User: The target is the helix-turn-helix type 11 domain-containing protein from Hominifimenecus microfluidus.

Target sequence: MIDKDILKHIPYGRKNAKSRFAIAAEIGITERAFRSAIERLNKSGEILVIADQKAGGYFIPKLPEDRAYKEAYLRQGWSRVKEESKKLRAMAPERYAKKSKEVPGQLTLDLEGGANG

Starting antibody Fv: VH: EVQLVESGGDLVKPGGSLKLSCAASGFTFSSYIMSWVRQTPDKRLEWVATISSSGSNKYYPDTVKGRFTISRDNAKNTLYLQMSSLKSEDTAMYYCTRLGPWRPDAEDDEDYWGQGTSVTVSS VL: NIMMTQSPSSLAVSAGEKVTMNCKSSQSLFDDYDNINLLAWYQQKPGQSPKLLIYWASTRASGVPDRFTGSGSGTDFTLTISSVQTEDLAVYYCHQLGSFPSLTFGGGTKLEIK

The two are predicted to dock like this:
């Protein structure tokens, strides 16, 4: 199944979220194949599919209704990226800390203009 | 209120056929995966069939595969089970169900069972 | 192909007593993707259809009294009723989600009240 074909089975709006098991059974694929397809779709940058057990599973955020939730979800994601960057810096401090201090504005491993990795 | 009402259970001879129906109300039937589960006289619960919300995918255990066909008519909010080549071990109460998968904090995704319809396969 | 084994097959206790019943699966039901166990408990009172009692091994369904506690992980699971009430007379089934949309139930534990 082509990854784009999976999108028509993803609920639109947080209130309509469905578990990965229900959606995978609807499509006729394994839940592992479903998770892999969603990961590829999200990496493509064409659409955001949120996977959150507390929201009830998988959905495409519906704007403006889901805007605050989408922004919180993305903020949590960037917080995890920042935390991983801090670990890498601590493991090799001579490589990262001094470079970013002395070269303002230079592109590094900065994912959102805040973190250097 | 969610309701699932089964019908069509009967006494049939071995080798016979029977079609069960389930009338659904109180929810958007076309949005849900539906299943048939049967309870044998010894009170065991056995999965019989599952159908995707669109009807495009159907799933069966080996015990009934090739003999039973699940189907749905979303315009009529009705689930079906066509049974053929019936055996004495198919004697059971047949339940129409909307089961799992569960979501935390989602009250609209509860499990529902009908009252059941009785099928007896006996010579 | 996940097999579910329940024990005991039946038991009888007095009201107010603690009851423990067990469910064992042939494969781990722990899902490390969501950190949940894909197991549920059902209660079927006489003359009624089964009713969801516990899901994800330990989460009570809506309206289920807190005397019902699910526990365990992986392949070994337990349903405990801390102080049995007369209305708890039922058959209790475990049920796994690990192979959804295929469903597998345990053989049941019949609880009787003396």
């Amino acid at each position: 199944m082509i990854d784009k074909d999976i999108l028509k089975h993803i609920p639109y709006g947080r209130k309509n979220a469905k578990s990965r098991f229900a959606i995978a059974a609807e499509i006729g694929i394994t839940e592992r194949a479903f998770r892999s397809a969603i990961e590829r779709l999200n990496k493509s940058g064409e659409i955001l599919v949120i996977a959150d057990q507390k929201a009830g599973g998988y959905f495409i955020p519906k704007l403006p209704e889901d805007r605050a939730y989408k922004e919180a979800y993305l903020r949590q994601g960037w917080s995890r990226v920042k935390e991983e960057s801090k670990k890498l810096r601590a493991m090799a401090p001579e490589r990262y800390a001094k470079k970013s201090k002395e070269v303002p504005g230079q592109l590094t491993l900065d994912l959102e203009g805040g973190a250097n990795g | 209120e969610v309701q699932l009402v089964e019908s069509g259970g009967d006494l049939v001879k071995p080798g016979g056929s029977l079609k069960l129906s389930c009338a659904a109300s109180g929810f958007t039937f076309s949005s849900y995966i539906m299943s048939w589960v049967r309870q044998t006289p010894d009170k065991r619960l056995e999965w019989v069939a599952t159908i995707s919300s669109s009807g495009s995918n159907k799933y069966y255990p080996d015990t009934v595969k090739g003999r039973f066909t699940i189907s749905r008519d979303n315009a009529k909010n009705t689930l079906y089970l066509q049974m053929s080549s019936l055996k004495s071990e198919d004697t059971a109460m047949y339940y129409c169900t909307r089961l799992g998968p569960w979501r935390p904090d989602a009250e609209d995704d509860e499990d529902y069972w009908g009252q059941g319809t009785s099928v007896t396969v006996s010579s | 192909n996940i097999m579910m084994t329940q024990s005991p097959s039946s038991l009888a206790v007095s009201a107010g007593e603690k009851v423990t019943m067990n469910c064992k699966s042939s494969q781990s039901l722990f899902d490390d993707y969501d950190n949940i166990n894909l197991l549920a408990w059902y209660q079927q009172k006489p003359g009624q259809s089964p009713k969801l009692l516990i899901y994800w091994a330990s989460t009570r369904a809506s309206g289920v009294p807190d005397r019902f506690t699910g526990s365990g992980s992986g392949t070994d699971f337990t349903l405990t009723i801390s102080s049995v009430q007369t209305e708890d007379l039922a058959v209790y089934y475990c049920h796994q989600l690990g192979s959804f949309p295929s469903l597998t139930f345990g053989g049941g534990t019949k609880l009787e009240i003396k």

Advisor: All the structures and outcomes here are computational predictions, with nothing measured.

User: Numbering sequentially along the heavy chain (HC) and light chain (LC), would I to V at HC position 33 make the binder better?

Advisor: Probably not; it looks worse. HC I33 rests against the target's A22, and the mutant has no reliable predicted pose. V is a methyl group shorter, which may loosen the fit in this setting. The starting design remains the incumbent.

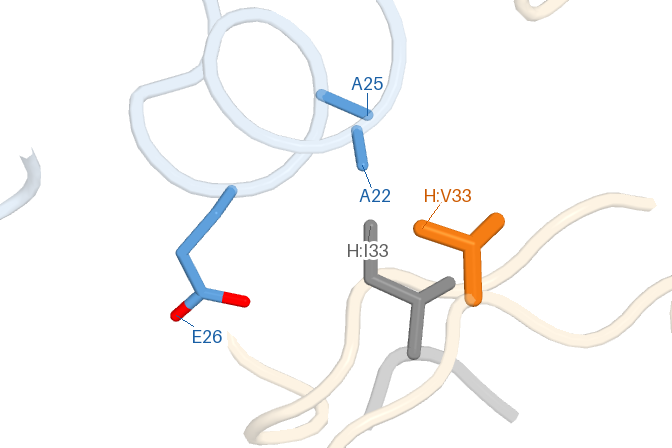
I to V at HC position 33 near target A22, A25 and E26, with the old side chain gray, the new one orange and target residues blue. The close-ups each come from a single predicted structure, whose polar contacts are dashed; a bond that most other predictions lack is treated as absent in the text.

User: Does a mutant with LC substitutions Y to F at position 33, L to I at 38 and L to N at 97 outperform the incumbent?

Advisor: No, it is predicted to underperform, and its placement is uncertain. LC Y33 lies against target R20 and R35 and hydrogen-bonds to Y58, while both leucines touch target F21. F lacks the hydroxyl for that bond, and polar N is a poor partner for an aromatic ring. Either could matter, but all three substitutions are dropped together.

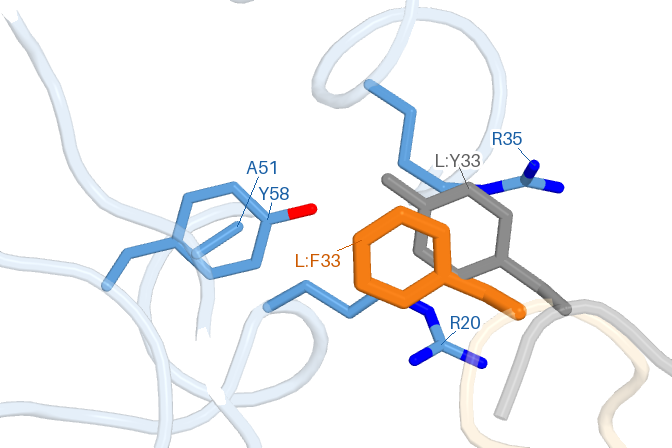
Y to F at LC position 33, overlaid on the incumbent's pose beside target R20, R35 and Y58.

User: Is binding weaker with N to E at HC position 57, R to Y at HC 103 and D to E at LC 31?

Advisor: Yes, predicted binding is weaker, with no dependable pose. In the incumbent, HC N57 hydrogen-bonds to the target backbone at E26 and I27, HC R103 bonds to the backbone of A17, and LC D31 forms a salt bridge with R20. The substitutions put an acid near target E26, remove a flexible hydrogen-bond donor and lengthen a salt-bridging side chain. Their effects cannot be separated, and none is kept.

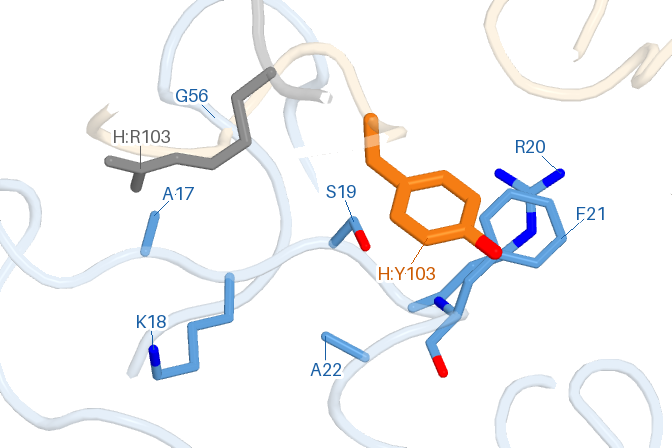
R to Y at HC position 103, overlaid on the incumbent's pose near target A17, S19 and G56.

User: True or false: S to Y at HC position 53, P to E at HC 101 and Y to E at LC 33 would favor binding.

Advisor: True, as predicted, and this becomes the incumbent. LC E33 retains the hydrogen bond to target Y58 and adds salt bridges to R20 and R35, so an acid seems to suit this basic patch. HC Y53 gives up the serine's side-chain bond to target E26, keeps the backbone bond and packs against K18, A22 and E26. HC E101 only grazes target S19 and A22, where the proline packed. Nearby, HC S52 and S56 gain bonds to target E26, while HC N57 loses its bond to I27. The credit belongs to the set.

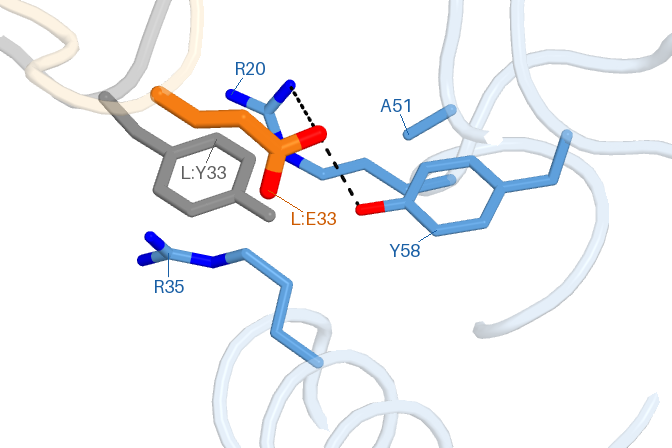
Y to E at LC position 33, with target R20, R35 and Y58.

User: Is a mutant with S to R at HC position 31, I to W at LC 36 and F to I at LC 100 a poorer binder than the incumbent?

Advisor: No, it is modelled as a better binder, and all three carry forward. LC W36 lies against target Q53, which the isoleucine was no longer touching consistently. LC I100 maintains the contact with target F21. HC R31 trades the serine's backbone bond to target K18 for a light brush along K15 to K18. The broad tryptophan ring is a plausible source of the gain, though it is not tested alone.

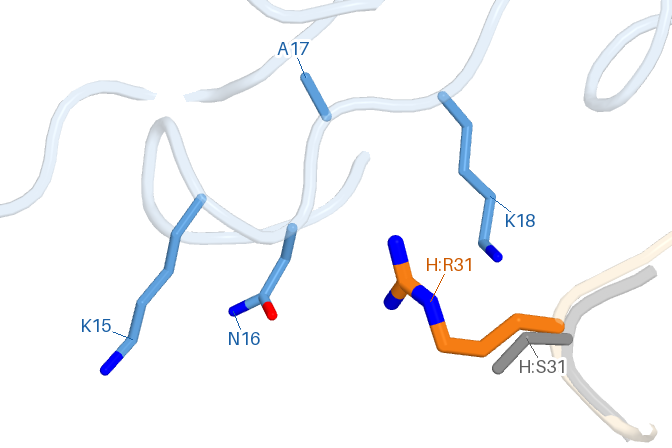
S to R at HC position 31, beside target K15, N16, A17 and K18.

User: Would D to P at HC position 111, I to Y at LC 100 and S to Y at LC 102 make the binder better?

Advisor: Probably, yes, and this is the new incumbent. LC Y100 puts an aromatic ring back against target F21. Neither HC 111 nor LC 102 holds a steady contact before or after, so any effect there is presumably indirect, perhaps through loop shape. LC D34 gains hydrogen bonds to target Q53 and LC L38 meets F21, although HC N57 loses its bond to A25 and LC E33 no longer packs against R35.

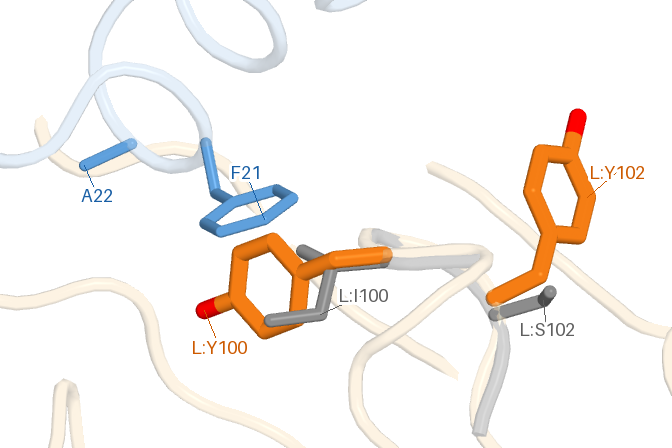
I to Y at LC position 100 and S to Y at LC 102, with target F21 and A22.

User: Does D to F at LC position 32 outperform the incumbent?

Advisor: No, it is predicted to underperform by a wide margin. LC D32 forms a salt bridge with target R35, whereas F finds no stable contact. LC D34 also loses its hydrogen bonds to target Q53. This lone substitution suggests that the acid both pairs with the arginine and helps position its loop. LC D32 stays.

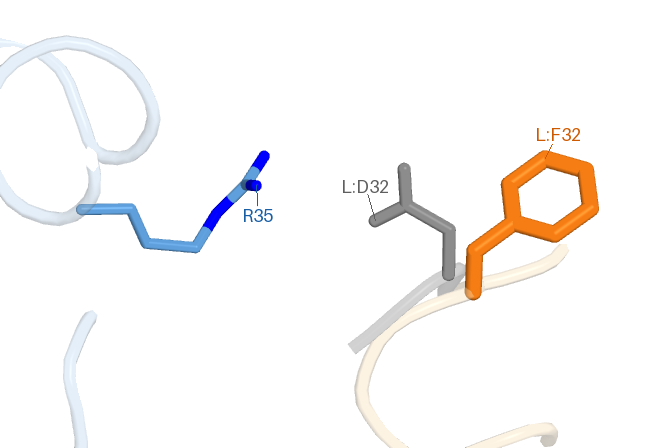
D to F at LC position 32, with target R35.

User: Do S to D at HC position 54, N to S at HC 57 and L to N at LC 97 weaken binding?

Advisor: Yes, predicted binding is far weaker, and no trustworthy pose emerges. HC S54 and N57 both hydrogen-bond to target E26. D would bring a negative charge up to that acid, and S may be too short to reach its backbone. LC L97 only skims target F21, though N there has now appeared in two losing mutants. The incumbent stands.

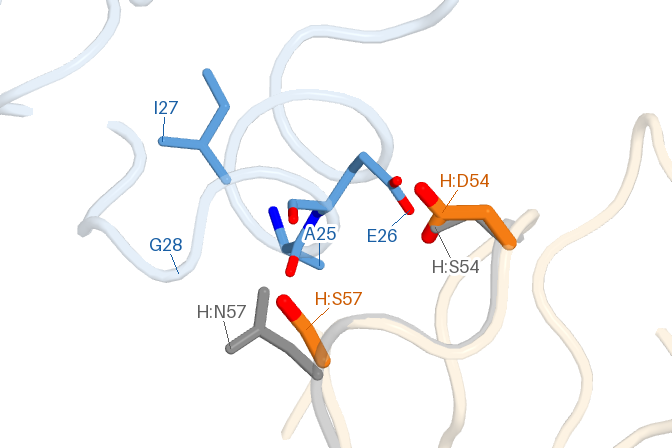
N to S at HC position 57 and S to D at HC 54, overlaid on the incumbent's pose near target A25, E26 and I27.

User: True or false: Y to R at HC position 53, S to G at HC 54 and W to S at LC 36 would favor binding.

Advisor: False; they are expected to disfavor it strongly, and the pose is unreliable. The mutant removes the HC Y53 ring from target K18, A22 and E26, the HC S54 hydroxyl from E26, and the LC W36 ring from Q53. Losing support on both chains may be too much, so these are discarded.

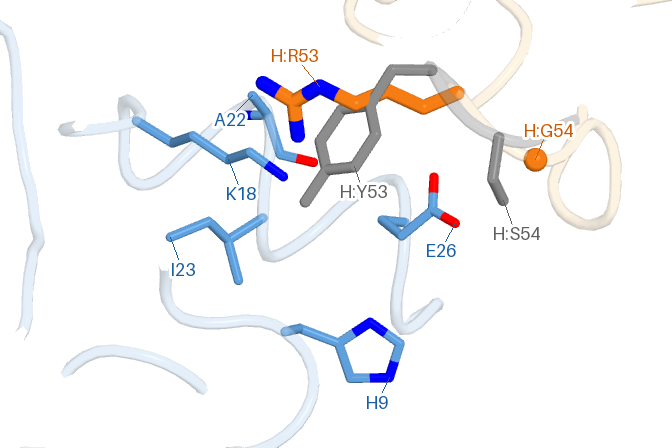
Y to R at HC position 53 and S to G at HC 54, near target K18, A22 and E26.

User: Is the mutant with D to K at LC position 34 a poorer binder than the incumbent?

Advisor: Yes, a poorer binder in the prediction. LC D34 makes a salt bridge with target R20 and hydrogen bonds with Q53, while K hardly reaches either. LC E33 also loses its bridge to target R35, and a new bond from HC R103 to the target's G56 backbone does not compensate. A positive charge probably sits badly among these arginines, so LC D34 stays.

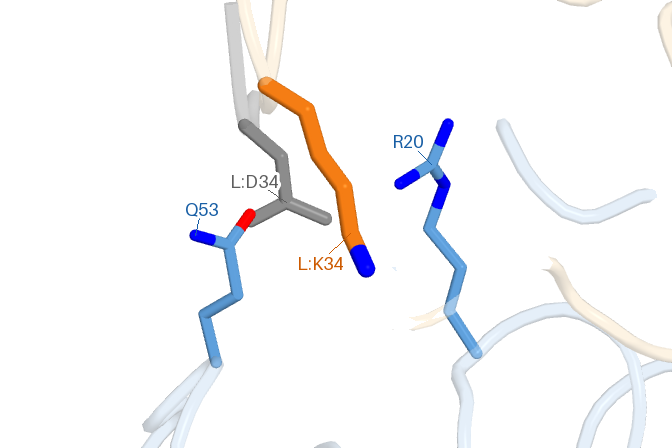
D to K at LC position 34, with target R20 and Q53.

User: Would Y to R at HC position 53, Y to L at HC 59 and D to H at LC 34 make the binder better?

Advisor: Probably not; it looks much worse and cannot be placed with confidence. HC Y59 rests on target A25 and hydrogen-bonds to its backbone, a bond the L side chain cannot make. The mutant also gives up the HC Y53 ring and the LC D34 charge facing target R20. That last loss fits the lysine result, but blame cannot be divided. The incumbent is unchanged.

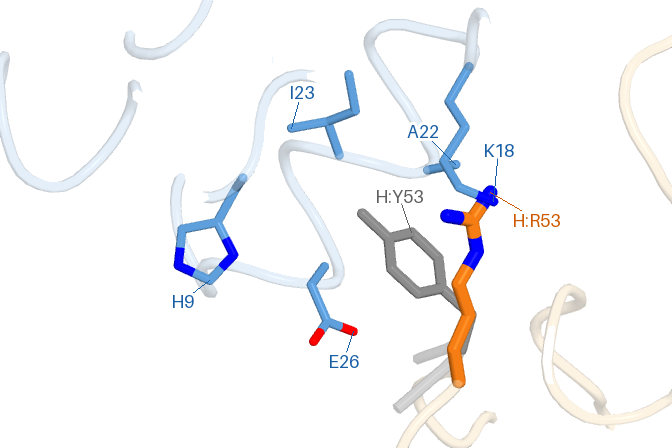
Y to R at HC position 53, overlaid on the incumbent's pose near target K18, A22 and E26.

User: Does a mutant with HC substitutions S to F at position 54, G to T at 55 and E to D at 101 outperform the incumbent?

Advisor: No, it underperforms in the prediction, despite new contacts. HC F54 packs against target H9 and E26, HC T55 bonds to E26 where the glycine only grazed it, HC D101 bonds to S19, and HC N57 regains A25. However, the HC S54 hydroxyl is gone, HC S56 loses its bonds to target E26, and HC Y53 leaves K18. The original small residues may fit around E26 better, and the set is dropped.

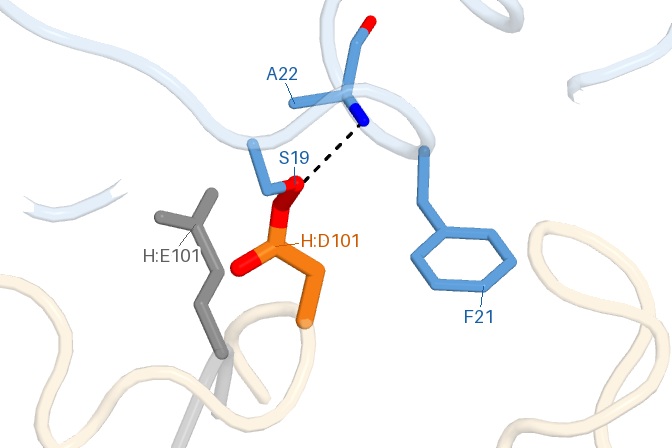
E to D at HC position 101, with target S19, F21 and A22.

User: On the present incumbent, does I to V at HC position 33 weaken binding?

Advisor: Not weaker; predicted binding is stronger, and the substitution is kept. HC V33 packs against target A22 as the isoleucine does, and HC R31 gains a hydrogen bond to the target's A17 backbone. The same substitution hurt the starting design, so context matters. With HC Y53 now also against target A22, a smaller neighbor may fit better, though the contacts do not establish that.

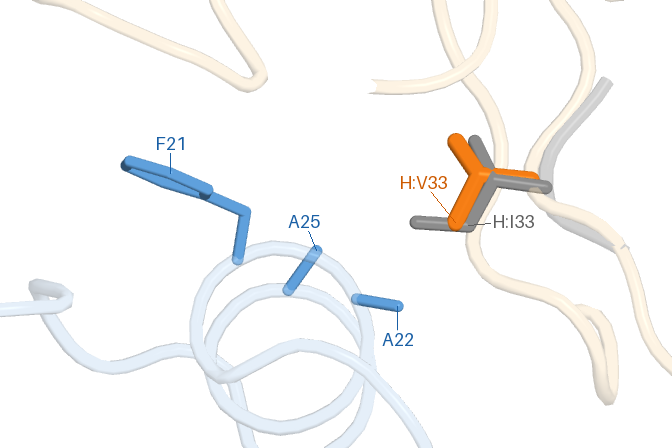
I to V at HC position 33, with target F21, A22 and A25.

User: True or false: D to G at HC position 105 and E to R at HC 110 would favor binding.

Advisor: True, by the prediction, and both are kept. HC G105 lightly touches target K54, A55 and G56, where the aspartate only brushed K54. HC 110 has no consistent contact in either form. HC P104 now packs against target K54, HC R103 against S19, and HC N57 bonds to I27 again, while HC R31 loses its bond to A17. Glycine may let the loop settle closer, but the pair is only tested together.

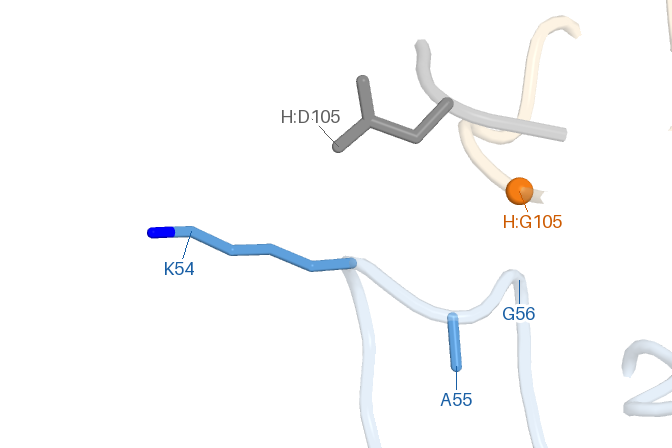
D to G at HC position 105, with the previous binder overlaid on the new pose near target K54, A55 and G56.

User: Is a mutant with R to S at HC position 31, S to E at HC 52 and D to T at LC 34 a poorer binder than the incumbent?

Advisor: Yes, a far poorer one in the prediction, without a credible pose. HC S52 hydrogen-bonds to target E26, which E would probably repel, and T cannot replace the LC D34 salt bridge to R20. HC R31 bonds to target K18 through its backbone, as serine did originally, so that reversal seems the least likely cause. None is kept.

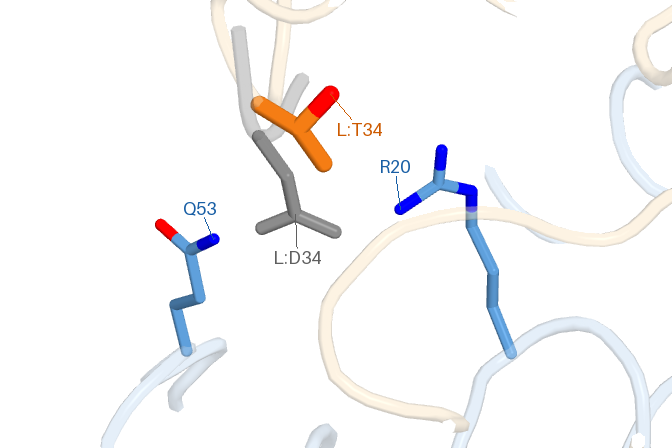
D to T at LC position 34, with target R20 and Q53.

User: Which design is best overall, and what does this target want?

Advisor: The best is the incumbent that gained HC G105 and R110. It is predicted to bind far better than the starting design, with a confidently modelled interface.

Final sequence: VH: EVQLVESGGDLVKPGGSLKLSCAASGFTFSRYVMSWVRQTPDKRLEWVATISYSGSNKYYPDTVKGRFTISRDNAKNTLYLQMSSLKSEDTAMYYCTRLGEWRPGAEDDRPYWGQGTSVTVSS VL: NIMMTQSPSSLAVSAGEKVTMNCKSSQSLFDDEDNWNLLAWYQQKPGQSPKLLIYWASTRASGVPDRFTGSGSGTDFTLTISSVQTEDLAVYYCHQLGSYPYLTFGGGTKLEIK

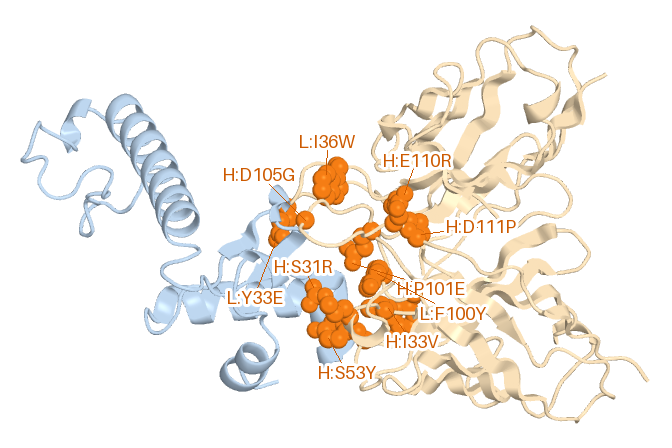
The whole final complex, with the target pale blue, the binder pale orange and side chains that differ from the start as orange spheres.

The predictions favor acids at LC 31 to 34, facing target R20 and R35, with the clearest evidence for LC D32 and D34. Around target E26 they favor small, neutral hydrogen-bond donors: HC S52, S54, S56 and N57.

Rings and nonpolar side chains cover the rest: HC Y53 against target K18 and A22, HC Y59 and LC P101 against A25, LC L38 and Y100 against F21, and LC W36 against Q53. At HC 33, the choice between I and V depends on the surrounding design. HC R103 and P104 meet the target's G56 backbone, perhaps helped by HC G105.

The predictions argue against removing or reversing the LC acids. More tentatively, since these changes come in groups, they disfavor adding acids or bulk beside target E26 and stripping away the rings at HC 53, HC 59 and LC 36.